Substitutions in a minibinder for Fat body protein 2

The target is Fat body protein 2, with this sequence: MFDWTGKNVVYVGSFSGIGWQMMMQLMQKDIKMMGIMHRMENVEMMKKLQAINPSVKVVFMQMNLMEKMSIEQAMKKMGQMMGHIDVMINGEGVLLDKDVETTMGMNLTGMIQSTMMAMPYMDKTQMGMGGMVVNMSSVYGLEPAPAFAVYAAAMHGILGFTRSMGDKMIYQKTGVMFMAMCPGLTNSEMIMNLRDNVTWHHSESMVEAIESAKRQMPEEAAMQMIHAMEMMKNGSMWIVSMGQLKEVTPTMHWQM

The starting minibinder is: MIKVFLEYDKERDLYIVIIKNKGKNPFTIYLPFPKKKHAKKYFKSALDNVKDDDEEDLDKFLSQFPEFLEKLKKEDDDDDRRRR

The predicted pose of the binder on its target:
């Protein structure tokens, strides 16, 4: 079972939703540092986070997921300030299907680049001590999403990257494991403007179905995801929906 | 140019050290400190280490943060012990 005591945690994401709820709950573990990496700071939310546990050192580091140089500079500085990174949580998610470049860049490309640039501070053969990378995807990383096809492409890509990096040999060499989380529909800010962010203007009935569907609370989803992380299962993917935590059993279609 | 600021948020009773660069590769770092003593100590040290506007000097300073935290923890533990 994973021991949170004294760990350095990096969160790439916004000050809302499931990822942020995970940060708030992790402040109640005896972690050492929590680094928040996002394009825009939010002093009010950082104060709320800090107040949960004054002994945890909170750092905000501005980072633009659309700019490789911003990612490189910010991750180097965060790694230097922490000395090493034990846990990296990639929790950024945007639903902007009419802007393909932003949707793919924010959800997938930037996540991959951030992870690769964090590895020197996590990899036990370099400056790290081993650890885990947790990538937030979606049930739409496992299933089609006709109203949000670009978003679903990015979410599927997150799972492809996570499964590939979750290789036994990579873990043996680096001490770094990789996991993915696939939440179902969740009551968060992401779903507030669905109609403006569809792939195609003919998605009205699909959006209405999503708007009317039952949703889980982000606090419960965050708790379930932390439980999944504590199981320390390299290469795993977890569906988190409606109070249930279920490991995905991938289908093997090809074998070398 | 790299600059360092110390701000006090009265509403939240929080002291924030801010390190900014507005050059070609801009960045902003926010470091909230619940204790004024800790914030002032880090702020003064940061000022001394960025005065030459050299990002390599800043990176070296930032790499010392784990040691800075250990020193603050030891000082707080010693202070608490004396008050018992």
């Amino acid at each position: 079972m994973f021991d949170w005591t004294g760990k350095n945690v990096v969160y790439v994401g916004s000050f809302s939703g499931i990822g942020w709820q995970m940060m708030m709950q992790l402040m109640q573990k005896d972690i050492k540092m929590m680094g928040i990496m996002h394009r825009m700071e939010n002093v009010e939310m950082m104060k709320k986070l800090q107040a949960i546990n004054p002994s945890v050192k909170v750092v905000f580091m501005q980072m633009n997921l659309m700019e490789k140089m911003s990612i490189e500079q910010a991750m180097k500085k965060m790694g230097q300030m922490m000395g090493h990174i034990d846990v990296m949580i990639n929790g950024e998610g945007v639903l902007l299907d009419k802007d393909v470049e932003t949707t793919m860049g924010m959800n997938l490309t930037g996540m991959i680049q951030s992870t690769m640039m964090a590895m020197p501070y996590m990899d036990k053969t370099q400056m790290g001590m081993g650890g885990m990378v947790v990538n937030m995807s979606s049930v739409y990383g496992l299933e089609p999403a006709p109203a949000f096809a670009v978003y679903a492409a990015a979410m599927h890509g997150i799972l492809g990257f996570t499964r590939s990096m979750g290789d036994k040999m990579i873990y043996q060499k680096t001490g770094v494991m990789f996991m993915a989380m696939c939440p179902g529909l969740t009551n968060s800010e992401m779903i507030m403007n669905l109609r403006d962010n569809v792939t195609w203007h003919h998605s009205e009935s699909m959006v209405e179905a999503i708007e009317s569907a039952k949703r889980q609370m982000p606090e419960e989803a965050a708790m379930q995801m932390i439980h999944a992380m504590e199981m320390m299962k390299n290469g795993s993917m977890w569906i988190v929906s409606m109070g249930q935590l279920k490991e995905v059993t991938p289908t093997m279609h090809w074998q070398m | 140019m790299i600059k360092v600021f110390l701000e006090y948020d009265k509403e939240r009773d929080l002291y924030i050290v801010i390190i900014k660069n507005k050059g070609k590769n801009p960045f902003t770092i926010y470091l909230p400190f619940p204790k004024k003593k800790h914030a002032k100590k880090y702020f003064k040290s940061a000022l001394d280490n960025v005065k030459d506007d050299d990002e390599e000097d800043l990176d070296k300073f930032l790499s010392q943060f784990p040691e800075f935290l250990e020193k603050l923890k030891k000082e707080d533990d010693d202070d608490d012990r004396r008050r018992r």

All structures and all changes in binding described here are computed predictions, with no measurement to confirm them.

What does p.Glu70Pro do to the starting binder?

Prediction: The candidate ranks far worse. Glu70, in the binder's second helix, only grazes target Lys32, and proline makes no lasting contact. The binder shifts, and its Arg12 loses a salt bridge to target Glu44. Proline may distort the helix, which would explain so large an effect from a marginal position.

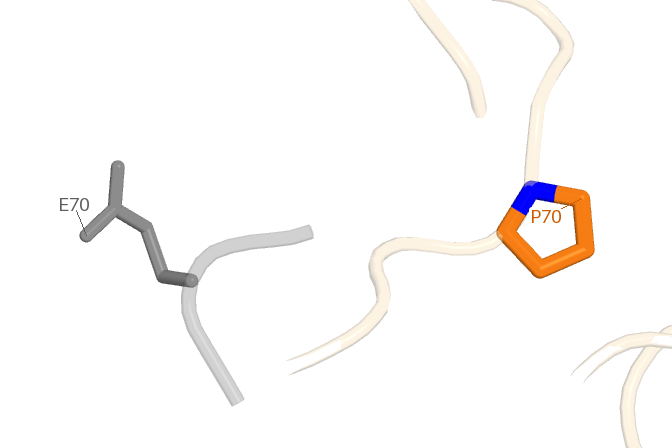
p.Glu70Pro, with the old binder overlaid on the new pose and no target residue near enough to draw; close-ups show old side chains in gray, new ones in orange and target residues in blue. Dashes in these pictures mark polar contacts in a single prediction; the text follows the consensus of the predictions, so the two can differ.

How does p.Asp59Leu, in the same helix, fare?

Prediction: It is predicted to bind far worse. Binder Asp59 forms salt bridges with target Lys76 and Lys77 and rests against Gln80. With leucine, no reliable binding pose emerges, probably because a neutral side chain cannot pair with those lysines.

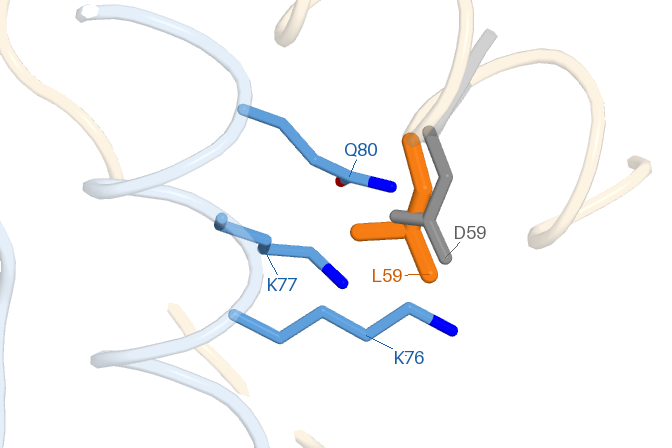
p.Asp59Leu overlaid on the earlier pose, with target Lys76, Lys77 and Gln80.

What about p.Glu55Tyr, one helical turn earlier?

Prediction: The modelled interface deteriorates sharply. Binder Glu55 has a salt bridge to target Lys77, whereas tyrosine finds no stable partner, and binder Phe27 loses its packing on target Gln73. This lysine-bearing helix appears to favor acidic partners. The starting binder remains the working design.

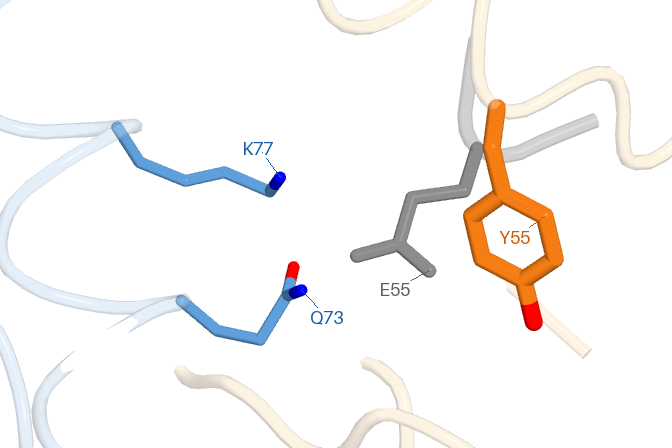
p.Glu55Tyr with target Gln73 and Lys77.

What happens with p.Arg12Phe, in a binder loop?

Prediction: The candidate is predicted to bind better and becomes the working design. Arginine forms a salt bridge with target Glu44 but also holds its positive charge near Lys47. Phenylalanine gives up the bridge and lies against target Lys47, Lys48 and Ala51. Relief of charge repulsion may outweigh the lost bridge.

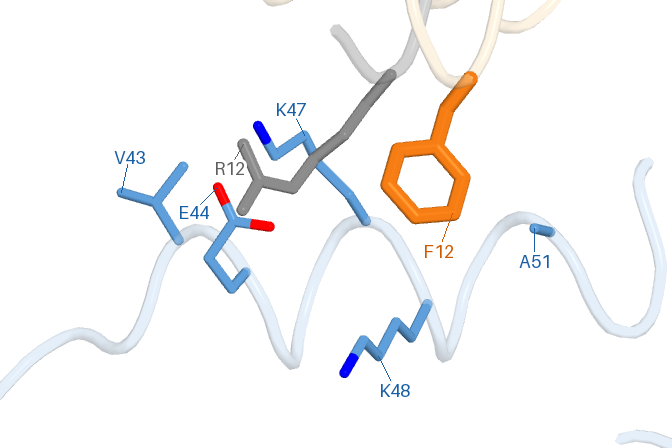
p.Arg12Phe with target Val43, Glu44, Lys47, Lys48 and Ala51.

How does p.Ile16Leu + p.Phe27His compare with the working design?

Prediction: It is far inferior by the score. In the binder's second strand, Leu16 touches target Lys47 as isoleucine does. In the third, His27 trades phenylalanine's contact with target Lys77 for Met61 and Met81. The pose moves, and binder Asp9 loses its salt bridge to target Lys47. Either substitution could be responsible.

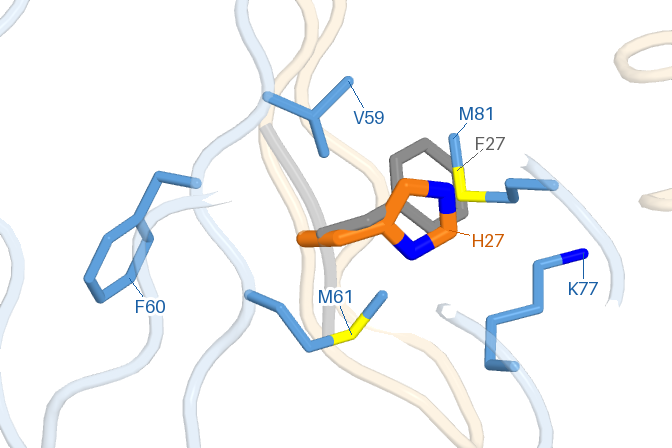
p.Phe27His, with the old binder overlaid on the new pose, near target Met61, Lys77 and Met81.

What follows from p.Phe33Glu, in the binder's third strand?

Prediction: This candidate ranks far worse and has no dependable pose. Phe33 merely brushes target Lys57, so its contacts do not explain the result. The ring may instead support the binder's own fold.

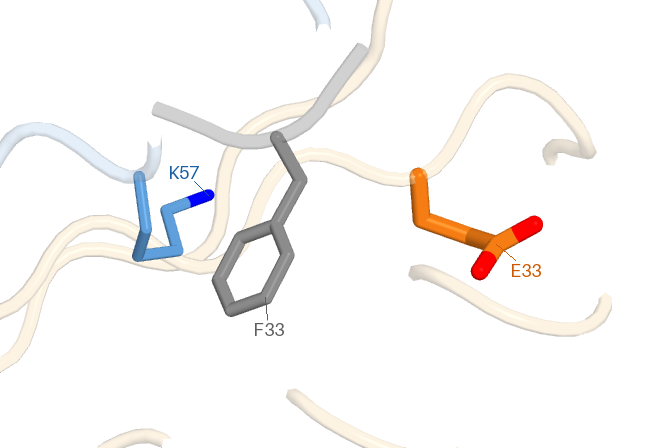
p.Phe33Glu overlaid on the earlier pose, with target Lys57.

What is the effect of p.Tyr30Ile + p.Pro32Phe, along the same strand?

Prediction: The modelled interface improves, and the working design takes on both substitutions. Tyr30 lies against target Val43, Met46 and Phe60; isoleucine touches Glu41 and Phe60 and keeps the backbone hydrogen bond to Phe60. Phe32 loses proline's backbone bond to target Lys57 but retains Gln50 and Val58 and adds Met46 and Lys47. Its ring plausibly covers more of this partly nonpolar patch, though the two substitutions cannot be credited separately.

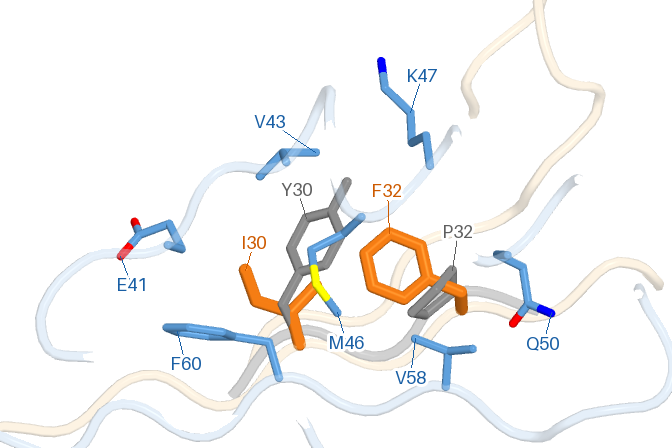
p.Tyr30Ile + p.Pro32Phe with target Glu41, Val43, Met46, Lys47, Gln50, Val58 and Phe60.

Where does p.Ile29Arg + p.Leu62Tyr lead?

Prediction: The binder is predicted to bind far worse, and its placement becomes uncertain. Its strand residue Ile29 normally sits on target Met61, and its helix residue Leu62 on Lys77 and Met81. A charge or a bulkier polar ring may fit poorly among these methionines, but neither is tested alone.

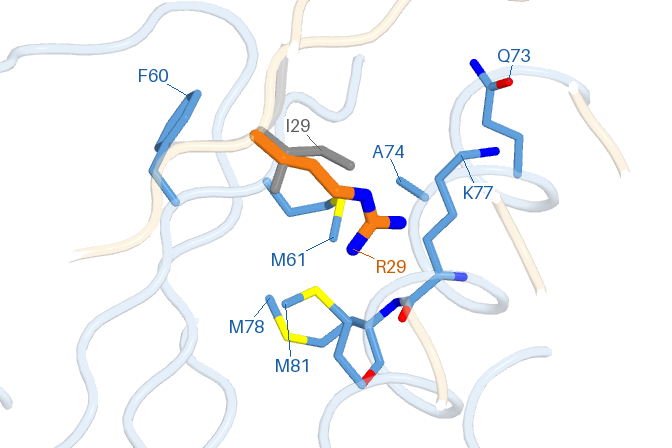
p.Ile29Arg overlaid on the earlier pose, near target Phe60, Met61, Lys77, Met78 and Met81.

How does the binder respond to p.Ile30Lys + p.Phe32Leu?

Prediction: It ranks far worse, with no convincing pose. Binder Ile30 normally packs against target Glu41 and Phe60, and Phe32 spans Met46, Lys47, Gln50 and Val58. Lysine may be unwelcome beside Phe60, leucine may cover too little surface, or both.

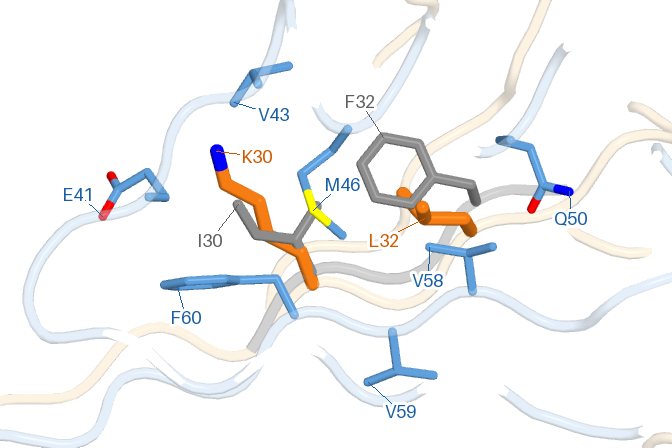
p.Ile30Lys + p.Phe32Leu overlaid on the earlier pose, with target Glu41, Met46, Gln50, Val58 and Phe60.

What comes of p.Asp9Trp + p.Thr28Asn?

Prediction: The candidate is inferior by the score. In the binder's first strand, Trp9 packs on target Val43 and Lys47 but lacks aspartate's salt bridge to Lys47. Asn28 keeps the backbone pairing with target Gln62, loses threonine's other hydrogen bonding to it, and bonds to Glu41. Binder Phe12 also slips off target Lys48 and Ala51. The new contacts apparently fail to repay these losses.

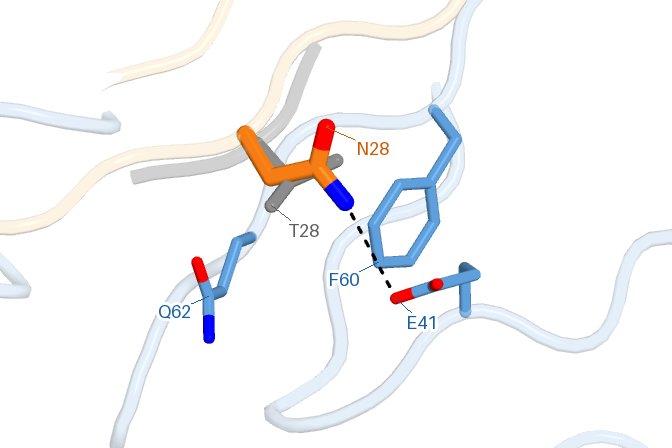
p.Thr28Asn with target Glu41, Phe60 and Gln62.

What does p.Phe12Glu + p.Ile30Tyr do?

Prediction: It ranks about level, so the working design stands. Binder Glu12 touches only target Lys47, giving up Lys48 and Ala51. Tyr30 keeps the Phe60 contacts, reaches target Val43 and hydrogen-bonds to Glu41. Unless the two effects cancel, neither a ring at position 12 nor isoleucine at 30 is essential, which hints that Phe32 matters more in the earlier paired gain.

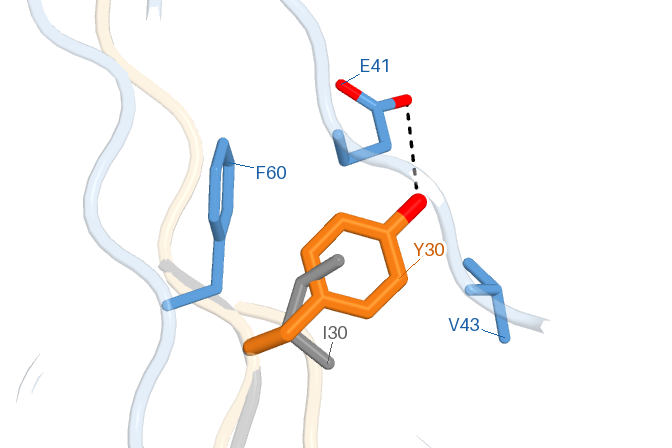
p.Ile30Tyr with target Glu41, Val43 and Phe60.

How does p.Leu14Ile, in the binder's second strand, perform?

Prediction: The modelled interface is about as good, and leucine stays. Leucine touches target Lys47 and Gln50, isoleucine only Gln50. The missing contact may matter little because other binder residues surround Lys47.

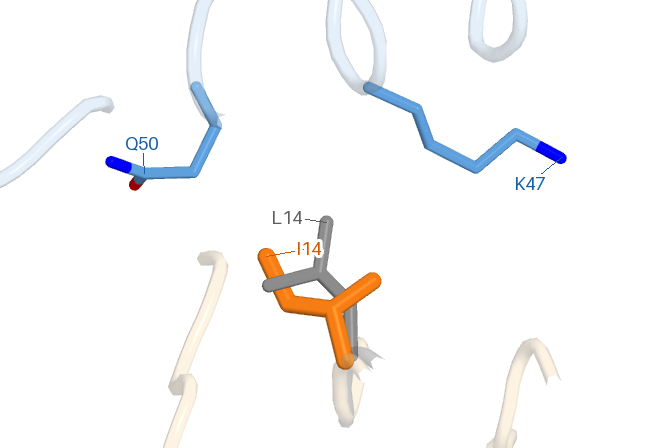
p.Leu14Ile with target Lys47 and Gln50.

What about p.Phe27Asn + p.Thr28Ile?

Prediction: Predicted binding is essentially unchanged, and the pair is not kept. Binder Asn27 replaces packing on target Gln73 and Lys77 with a hydrogen bond to the Gln62 backbone. Ile28 loses threonine's side-chain bond to Gln62 but keeps the backbone bonds, which may be the more important part of this strand pairing.

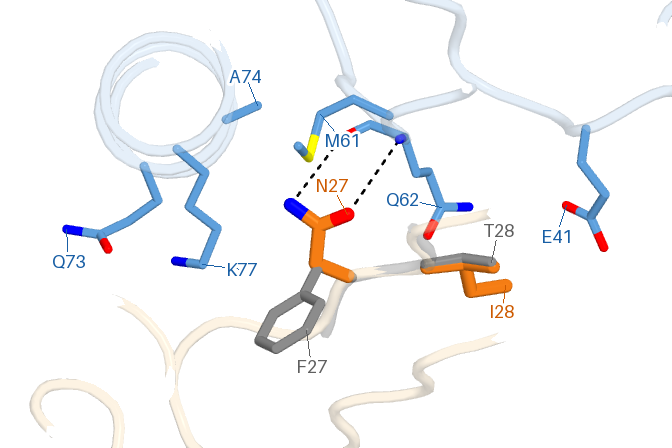
p.Phe27Asn + p.Thr28Ile with target Glu41, Met61, Gln62, Gln73 and Lys77.

What happens with p.Phe12Trp?

Prediction: The candidate ranks about the same, and phenylalanine remains. The binder's larger ring meets the same target residues, Lys47, Lys48 and Ala51, so the extra bulk seems to add nothing useful.

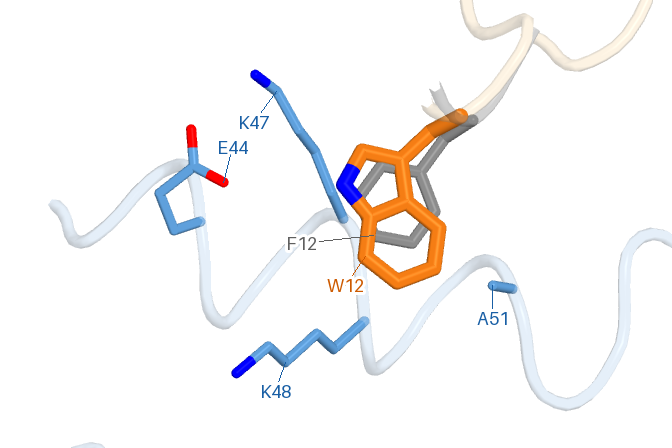
p.Phe12Trp with target Glu44, Lys47, Lys48 and Ala51.

How does p.Ile30Leu compare?

Prediction: It is comparable by the score and is not adopted. Like isoleucine, binder Leu30 packs on target Glu41 and Phe60 and bonds to the Phe60 backbone. Side-chain branching appears unimportant here.

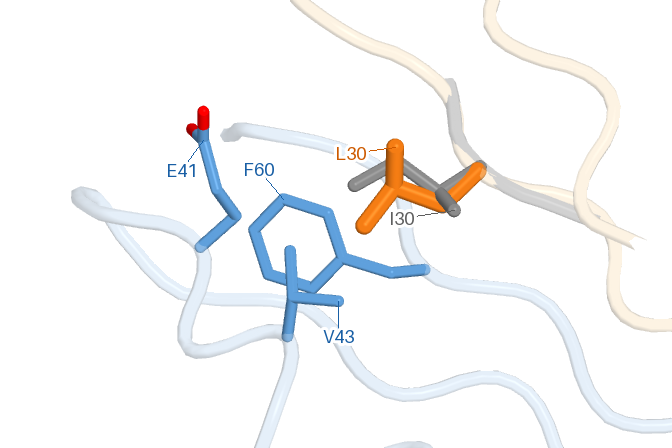
p.Ile30Leu with target Glu41, Val43 and Phe60.

What is the result of p.Phe27Met + p.Pro66Ser?

Prediction: The modelled interface holds roughly steady, and the working design is retained. Binder Met27 preserves packing on target Gln73 and Lys77 and adds Ala74. In the binder's second helix, Ser66 exchanges proline's packing on target Met81 for hydrogen bonds to the backbone of Met81 and Met82. These look like even trades.

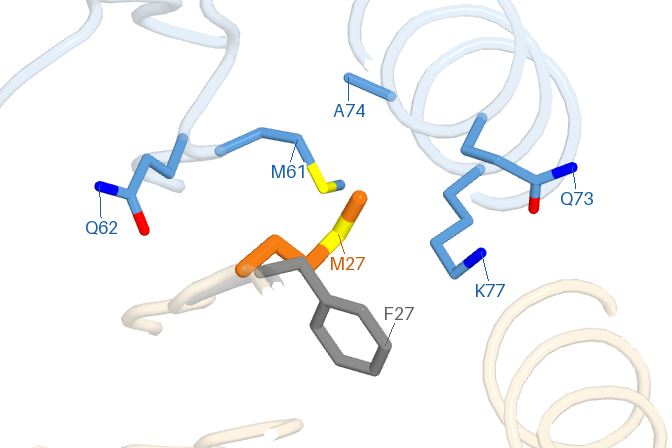
p.Phe27Met with target Met61, Gln62, Gln73, Ala74 and Lys77.

What does p.Ile16Met + p.Leu69Asp bring?

Prediction: It is predicted to bind about equally well and is not carried forward. Binder Met16 touches target Lys47 as isoleucine does. Asp69, in the second helix, keeps leucine's contact with target Lys57 and adds a salt bridge. That bridge may be too exposed to water to contribute much.

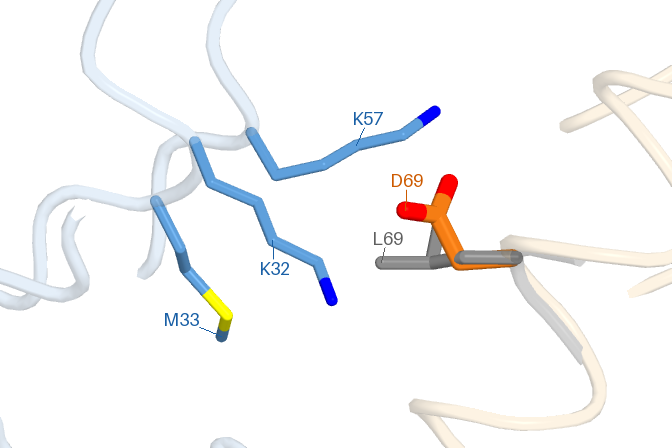
p.Leu69Asp with target Lys32, Met33 and Lys57.

How does p.Phe12Met fare?

Prediction: It ranks about level, and Phe12 is kept. Binder Met12 touches target Lys47 but not Lys48 or Ala51. Since tryptophan and, in a pair, glutamate also hold level, the gain at this position probably owes more to removing arginine than to any particular packing.

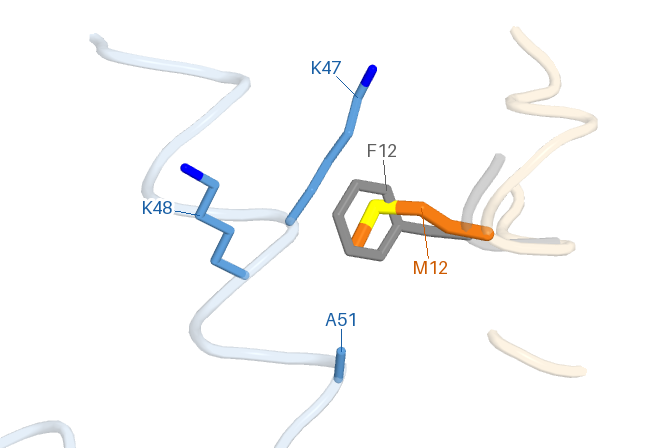
p.Phe12Met with target Lys47, Lys48 and Ala51.

The best design overall carries p.Arg12Phe + p.Tyr30Ile + p.Pro32Phe. It ranks far better than the start, and its interface is modelled with confidence.

Its sequence is: MIKVFLEYDKEFDLYIVIIKNKGKNPFTIILFFPKKKHAKKYFKSALDNVKDDDEEDLDKFLSQFPEFLEKLKKEDDDDDRRRR

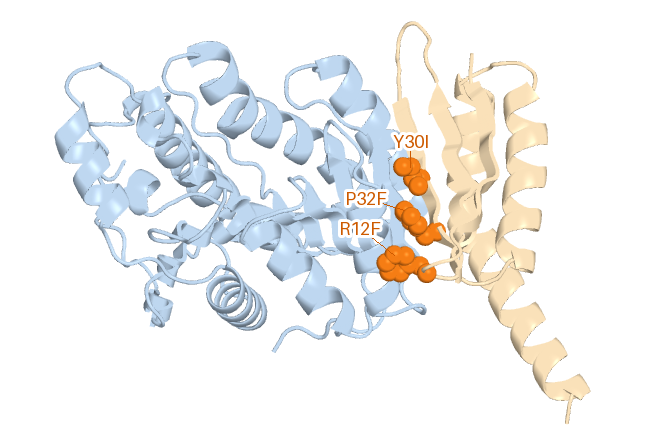
The final complex, with the target in pale blue, the binder in pale orange and side chains that differ from the start as orange spheres.

What does this target want from a binder?

The predictions favor a binder strand whose backbone pairs with target Phe60 and Gln62 through positions 30 and 28. Along it, they favor nonpolar residues at 29 and 31, facing target Met61, Val59 and Met81, and phenylalanine at 32, over Met46 and Val58. Isoleucine, leucine or tyrosine can serve at 30. On the binder's helix, they favor acidic residues at 55 and 59, opposite target Lys76 and Lys77, with Leu62 and Phe65 against Met81. Near target Lys47, Asp9 supplies a salt bridge, and position 12 accepts several side chains without a positive charge.

The predictions argue against arginine at binder position 12, proline at 70, glutamate in place of Phe33, and replacing the helix's acidic anchors with leucine or tyrosine. Basic residues at 29 or 30, histidine at 27 and the loss of Asp9 also call for caution, although each is seen only alongside a second substitution.